# A nanobody against a biotin carboxyl carrier protein

The target was the biotin carboxyl carrier protein subunit of acetyl-CoA carboxylase from a Porticoccaceae bacterium, possibly a single domain of it.

Target sequence: MRLHLKSHVAGQVWKLVTQVGDDILADQVILIVECMKMEIPIVSTTSGKLVELRVSEKDLLVENQTVAVLETGQ

Starting nanobody: QVQLQESGGGLVQAGGSLRLSCKASGIILSLYFTTWYRQAPGKERELVALITPGGGTYTVDSVKGRFTISRDNVQNTVYLEMNNLKPEDTAVYYCNAFDYAIMTGYWGQGTQVTVSS

The two are predicted to dock like this:
């Protein structure tokens, strides 16, 4: 099953912490967005394999934009 | 009333170690994203390390391998273990606890870290 990870906030991608192909644990930081001069981590709620990263560092994001896709066993 | 209290700062020689503490009252830190920031005079505040409610961590490259963030849920305290300190680490260190689901957050008053050569 594919899970879309979304940014809750508009902002700019500050740091990619993971890469496509990584095995991801629940609560693992995937990437960090800068919004209102704060660094806001995007975390996964489940474990899975990171199959897509749809953004690069410095990309501008809109609220609710999909930033990554996980392949989960559920 | 919510309060974050930083402690553990001070004057230390280059190469030394300090452990900062951020003790919370009025909130449970394991429900918040907790971040250490630092600000040197005349510079912008910068992220140092963060810990998620689930225990995931991130530490910036400039201090990676030297600083470690951790949380003690019994003490309701987040720590920043700082080793191999350098003069460029001199700053006021601030603890921030933030809930991004409701966009509510709290700041401590800061603790001074001074690293002499």
């Amino acid at each position: 099953m594919r899970l879309h990870l979304k940014s809750h906030v508009a902002g700019q991608v500050w740091k990619l912490v993971t890469q496509v192909g990584d095995d991801i644990l629940a609560d693992q930081v995937i990437l960090i967005v800068e919004c209102m001069k704060m660094e806001i981590p995007i975390v996964s709620t489940t474990s899975g394999k990171l199959v897509e990263l749809r953004v690069s560092e410095k990309d501008l994001l809109v609220e609710n934009q999909t930033v990554a896709v996980l392949e989960t066993g559920q | 009333q919510v309060q974050l209290q930083e402690s553990g700062g001070g004057l230390v020689q280059a190469g030394g170690s300090l452990r900062l503490s951020c003790k919370a009252s009025g909130i449970i830190l394991s429900l918040y994203f907790t971040t250490w920031y630092r600000q040197a005079p005349g510079k912008e505040r910068e992220l140092v390390a963060l810990i998620t409610p689930g225990g995931g961590t991130y530490t910036v490259d400039s201090v990676k391998g030297r600083f470690t963030i951790s949380r003690d849920n019994v003490q309701n305290t987040v720590y920043l273990e700082m080793n191999n300190l350098k003069p460029e680490d001199t700053a006021v260190y601030y603890c921030n606890a933030f809930d991004y689901a409701i966009m509510t957050g709290y700041w401590g008053q800061g603790t001074q870290v001074t690293v002499s050569s």

The site lay mostly on strands, with target W14, K15 and I32 on one side and the stretch from M38 to V43 alongside. Residues were numbered sequentially along each chain, not by an antibody scheme. The structures were models, and every reported effect on binding came from calculation rather than experiment. Each mutant carried one swap in the binder and was compared with the baseline, the best design up to that point.

## CDR2 and the neighboring loops

With G to L at position 54, predicted affinity went down. The CDR2 glycine had only grazed target D27. Leucine packed against it and binder T52 gained a hydrogen bond to it, but binder Y58 lost contact with target K15. A greasy side chain beside a carboxylate may have been a poor trade.

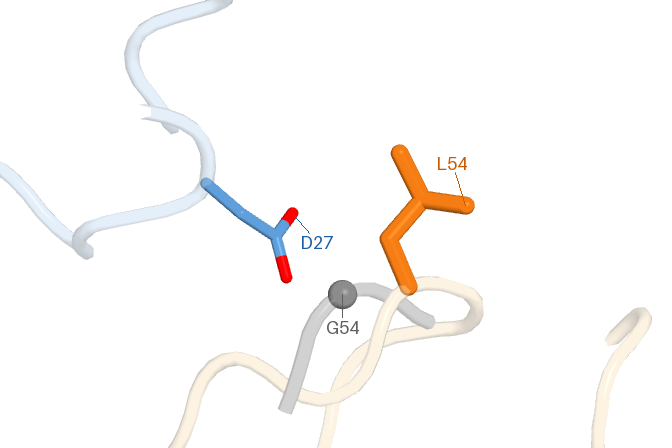
G to L at position 54 near target D27, with the old side chain gray, the new one orange and target residues blue. Dashes in these pictures mark polar contacts in a single prediction; some don't hold up in repeat predictions, and the text doesn't count them.

The mutant with T to R at position 104 roughly paralleled the baseline in predicted binding. Neither side chain at this CDR3 position held a steady contact with the target, so the new charge had no evident partner.

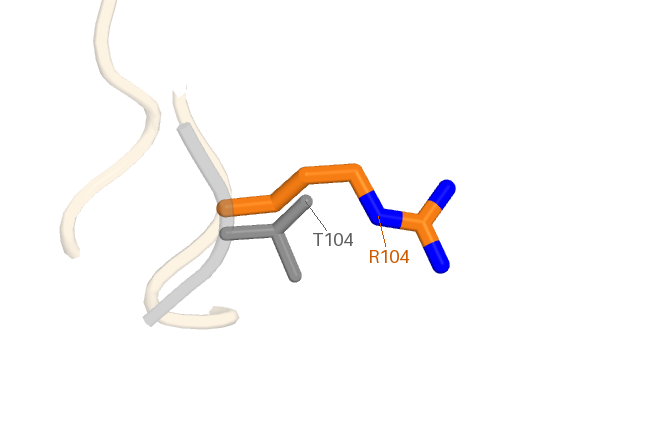
T to R at position 104, with no target residue close enough to draw.

Given Y to S at position 58, the model expected greatly diminished binding. The CDR2 tyrosine had lain against target W14, K15, V17 and I32, a largely nonpolar patch if lysine's carbon chain is included. The serine mutant had no reliable docked arrangement, perhaps because so short a side chain could not cover that patch.

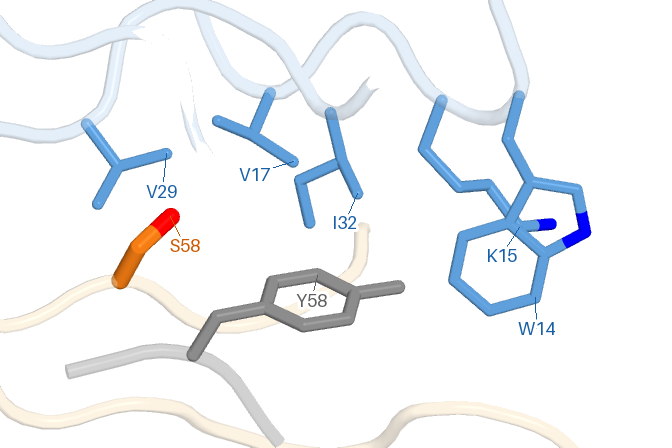
Y to S at position 58, with target W14, K15, V17, V29 and I32.

With F to Y at position 33, the modelled binder engaged the target about as strongly as the baseline did. Both rings at this CDR1 position rested on target P41, and the added hydroxyl found no new partner.

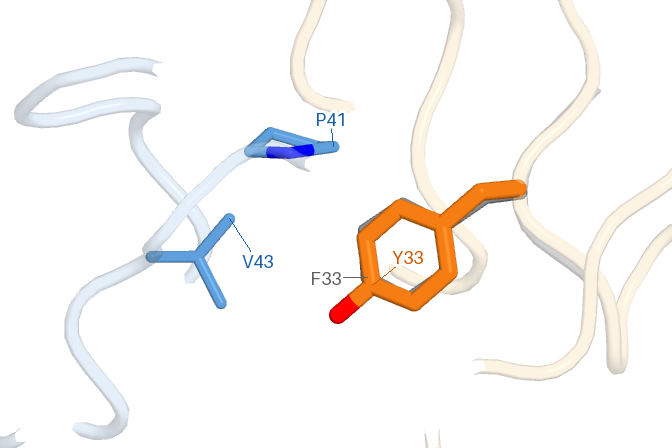
F to Y at position 33, with target P41 and V43.

The mutant with L to R at position 50 was predicted to bind far worse than the baseline. This CDR2 leucine had sat against target P41, and with arginine the model could not place the binder with confidence. Burying a long, charged side chain against the nonpolar proline was probably costly.

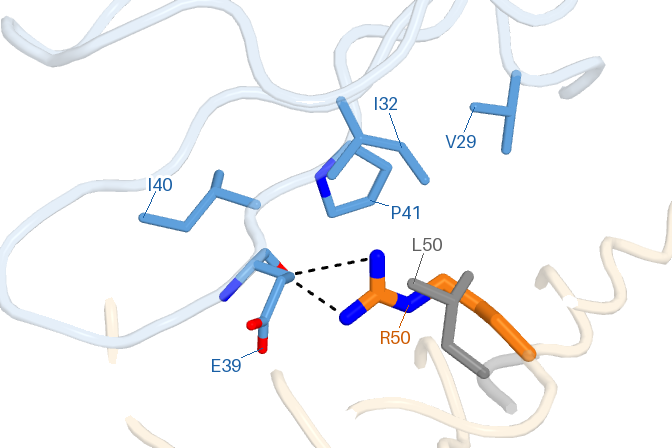
L to R at position 50, with target V29, I32, E39, I40 and P41.

In simulations of the complex, Y to W at position 58 gave less favorable binding than the baseline. Tryptophan reached the same target residues as tyrosine: W14, K15, V17 and I32. The contacts did not explain the loss, though the larger ring system may have fitted less comfortably.

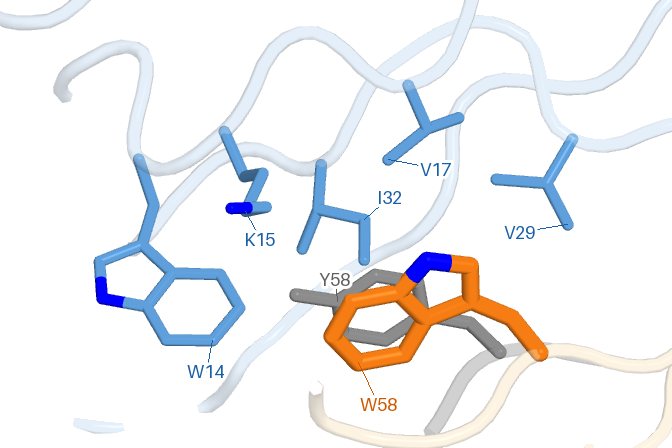
Y to W at position 58, with target W14, K15, V17, V29 and I32.

With Y to E at position 58, predicted affinity fell sharply. No dependable model of the complex emerged. Glutamate might in principle have paired with target K15, but it replaced the ring covering W14, V17 and I32 with a charge that prefers water.

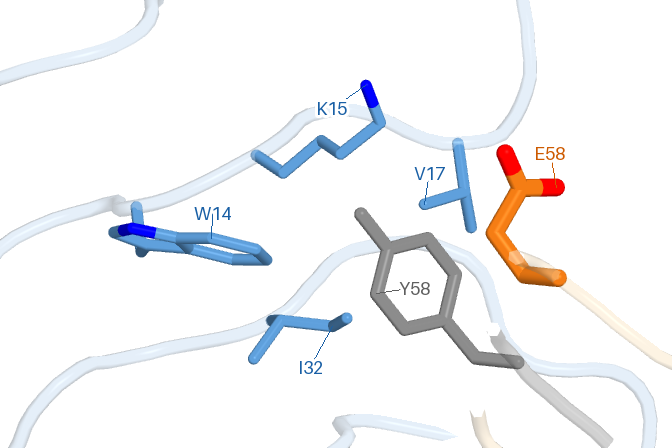
Y to E at position 58, with target W14, K15, V17 and I32.

The mutant with N to Y at position 96 about matched the baseline in computed binding. The CDR3 asparagine had just brushed target M38, whereas tyrosine packed against it. The fuller contact brought no clear benefit, and the baseline kept asparagine.

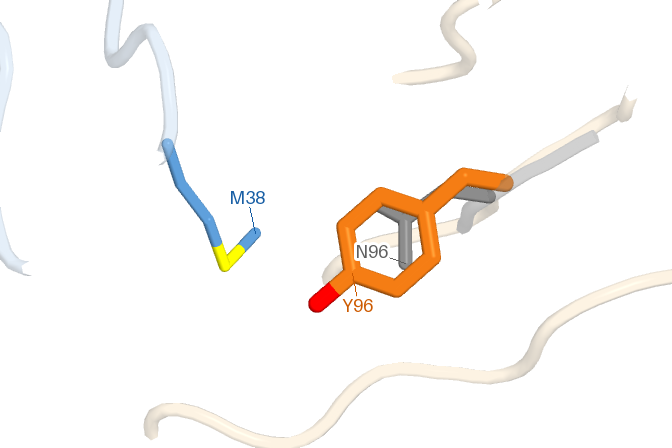
N to Y at position 96, with target M38.

Given Y to H at position 58, the model expected much weaker binding. Tyrosine's packing on the W14 patch gave way to an uncertain docking. Histidine is aromatic, but smaller and more polar, which suggested that the patch needed a sufficiently broad, nonpolar ring.

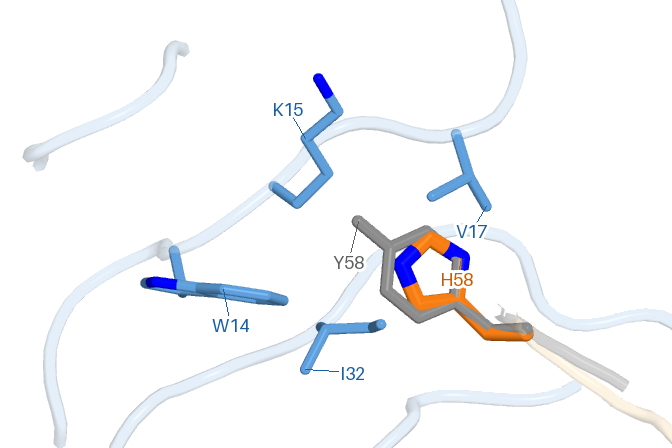
Y to H at position 58, with target W14, K15, V17 and I32.

## The loops around target P41

With F to V at position 33, the modelled binder engaged the target more strongly than the baseline did. Valine kept the contact with target P41, and binder T52 now packed on that proline too. Where phenylalanine and tyrosine had behaved alike, a compact side chain may have let the surfaces settle closer. This mutant became the baseline.

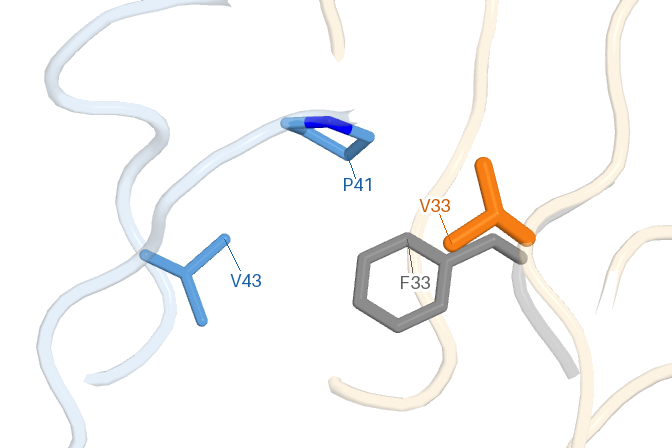
F to V at position 33, with target P41 and V43.

The mutant with Y to E at position 100 was predicted to bind better than the baseline. The CDR3 tyrosine had packed on target I40. Glutamate still touched I40, but also lay against target H8 and hydrogen-bonded to it, while binder F98 gained contact with I40. A carboxylate is a good acceptor for a histidine ring, which plausibly accounted for the gain. E100 joined V33 in the baseline.

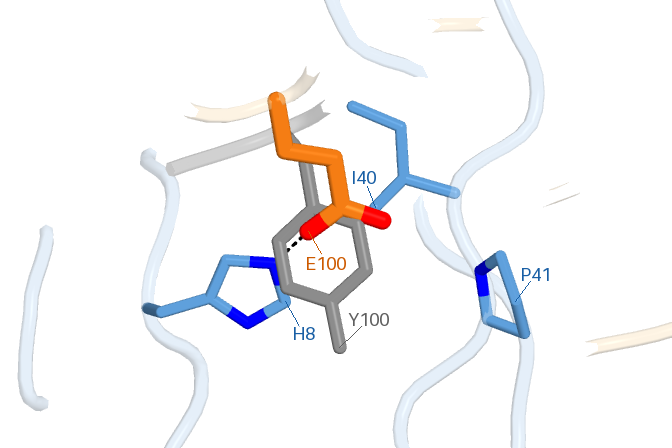
Y to E at position 100, with target H8, I40 and P41.

In simulations on this updated baseline, G to L at position 54 gave less favorable binding. As before, leucine pressed on target D27 where glycine had hardly reached it. Binder Y58 lost no contact this time, so the cause more likely lay with the leucine itself, or with the loss of glycine's backbone freedom.

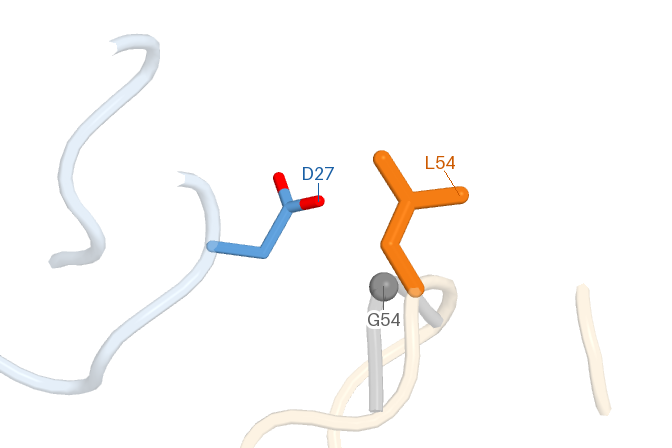
G to L at position 54, with target D27.

## CDR3 and the surrounding binding face

With F to L at position 98, predicted affinity stayed about the same. Leucine packed on target M38 and I40 as the CDR3 phenylalanine had. Binder M103 picked up I40, while binder Y37 lost its contact with M38. Nonpolar bulk apparently served here without a ring, but F98 was retained.

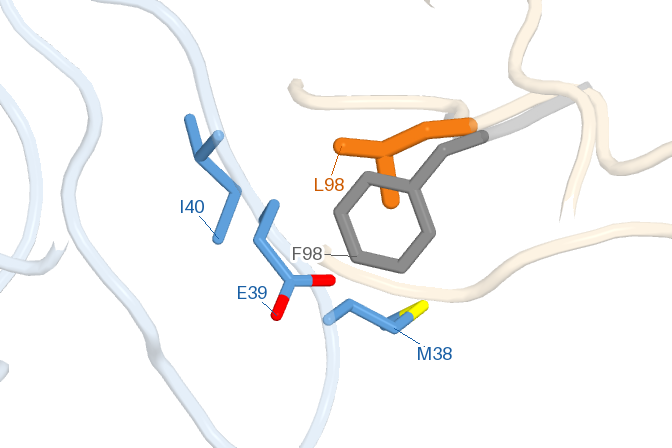
F to L at position 98, with target M38, E39 and I40.

The mutant with Y to A at position 32 outperformed the baseline in predicted binding. Neither residue at this CDR1 position touched the target steadily. Elsewhere, binder F98 gained target M36, binder Y37 and W107 lost contact with M38, and binder D61 lost its salt bridge to K15. These mixed changes did not explain the gain, which may have come indirectly through loop shape. A32 was carried forward with V33 and E100.

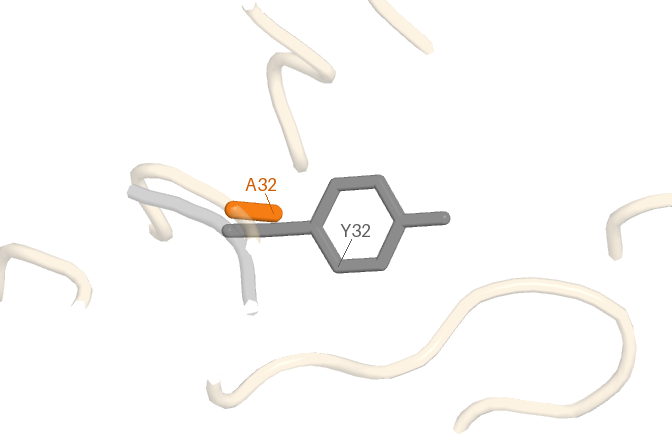
Y to A at position 32, with no target residue close enough to draw.

Given F to R at position 98, the model expected severely diminished binding. Phenylalanine had spanned target M36, M38 and I40, but arginine kept only I40. Binder Y37 lost its hydrogen bond to the backbone of target E39, and binder E100 stopped packing on H8. The salt bridge from D61 to K15 returned without making up the loss. A charge among these nonpolar residues probably disturbed the wider fit.

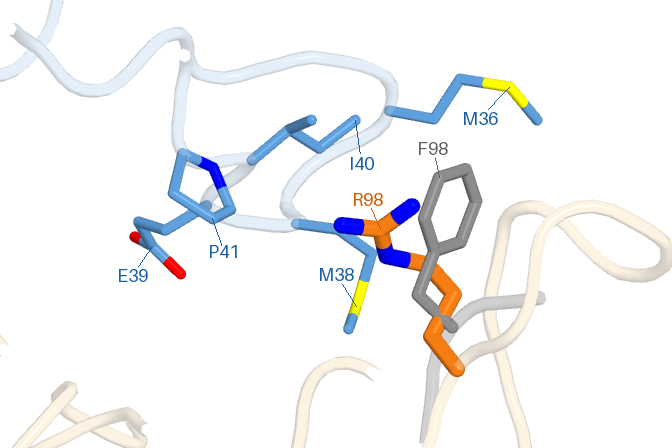
F to R at position 98, with target M36, M38, E39, I40 and P41.

With F to A at position 98, the modelled binder engaged the target far less strongly than the baseline did. Alanine lost M36 and I40 and scarcely reached M38. Binder E100 and M103 gained contact with target I40, and M103 also with C35, but they seemingly could not replace a large nonpolar side chain.

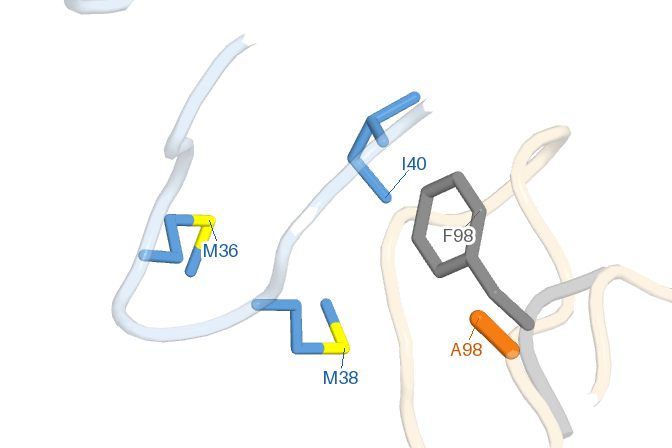
F to A at position 98, with target M36, M38 and I40.

The mutant with Y to F at position 58 was predicted to bind about as well as the baseline. Phenylalanine preserved the packing on target W14, K15, V17 and I32. Taken with the other swaps here, this suggested that the six-membered ring mattered and the hydroxyl contributed little. Y58 stayed.

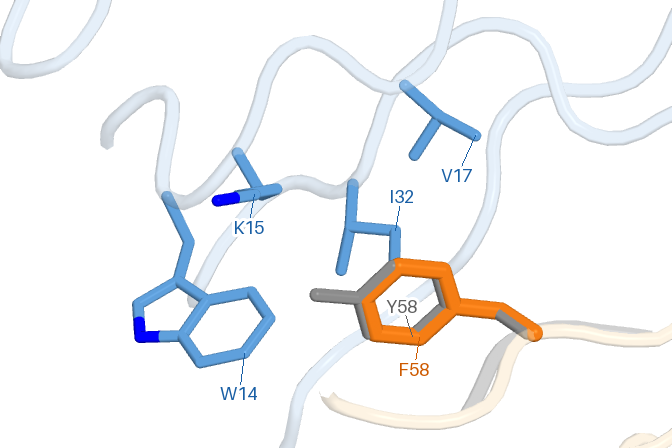
Y to F at position 58, with target W14, K15, V17 and I32.

In simulations of the complex, E to R at position 100 gave less favorable binding than the baseline. Glutamate had packed on target H8 and hydrogen-bonded to it, whereas arginine made only glancing contact. That fitted the idea that H8 was best met by an acceptor, so E100 remained.

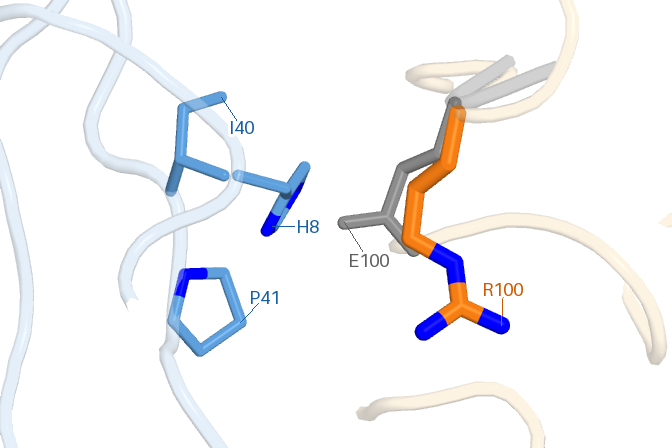
E to R at position 100, with target H8, I40 and P41.

## The whole interface

The best design combined Y to A at position 32, F to V at position 33 and Y to E at position 100. It was predicted to bind far better than the starting nanobody, with a confidently modelled interface.

Final sequence: QVQLQESGGGLVQAGGSLRLSCKASGIILSLAVTTWYRQAPGKERELVALITPGGGTYTVDSVKGRFTISRDNVQNTVYLEMNNLKPEDTAVYYCNAFDEAIMTGYWGQGTQVTVSS

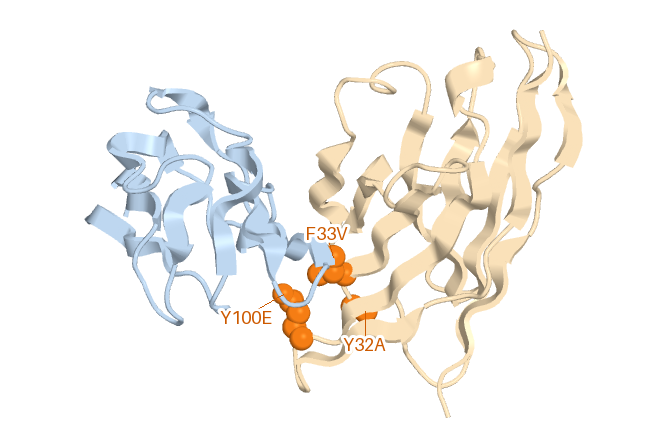
The final complex, with the target pale blue, the binder pale orange and side chains that differ from the start as orange spheres.

The predictions favored nonpolar cover across the site. Binder position 58 needed tyrosine or phenylalanine against target W14, K15, V17 and I32, and position 98 needed phenylalanine or leucine against the M38 and I40 surface. Target P41 was best met by a compact valine at position 33, alongside L50 and T52. Glutamate at position 100 supplied a hydrogen bond to target H8, and alanine was preferred to tyrosine at position 32 without direct contact. In the framework, binder Y37 hydrogen-bonded to target E39 and binder L47 packed on W14 and E39, though neither was varied.

The models argued against arginine at positions 50, 98 and 100, alanine at 98, small, polar or oversized side chains at 58, and leucine in place of glycine at 54. Extra contact alone, as at positions 54 and 96, did not raise predicted affinity.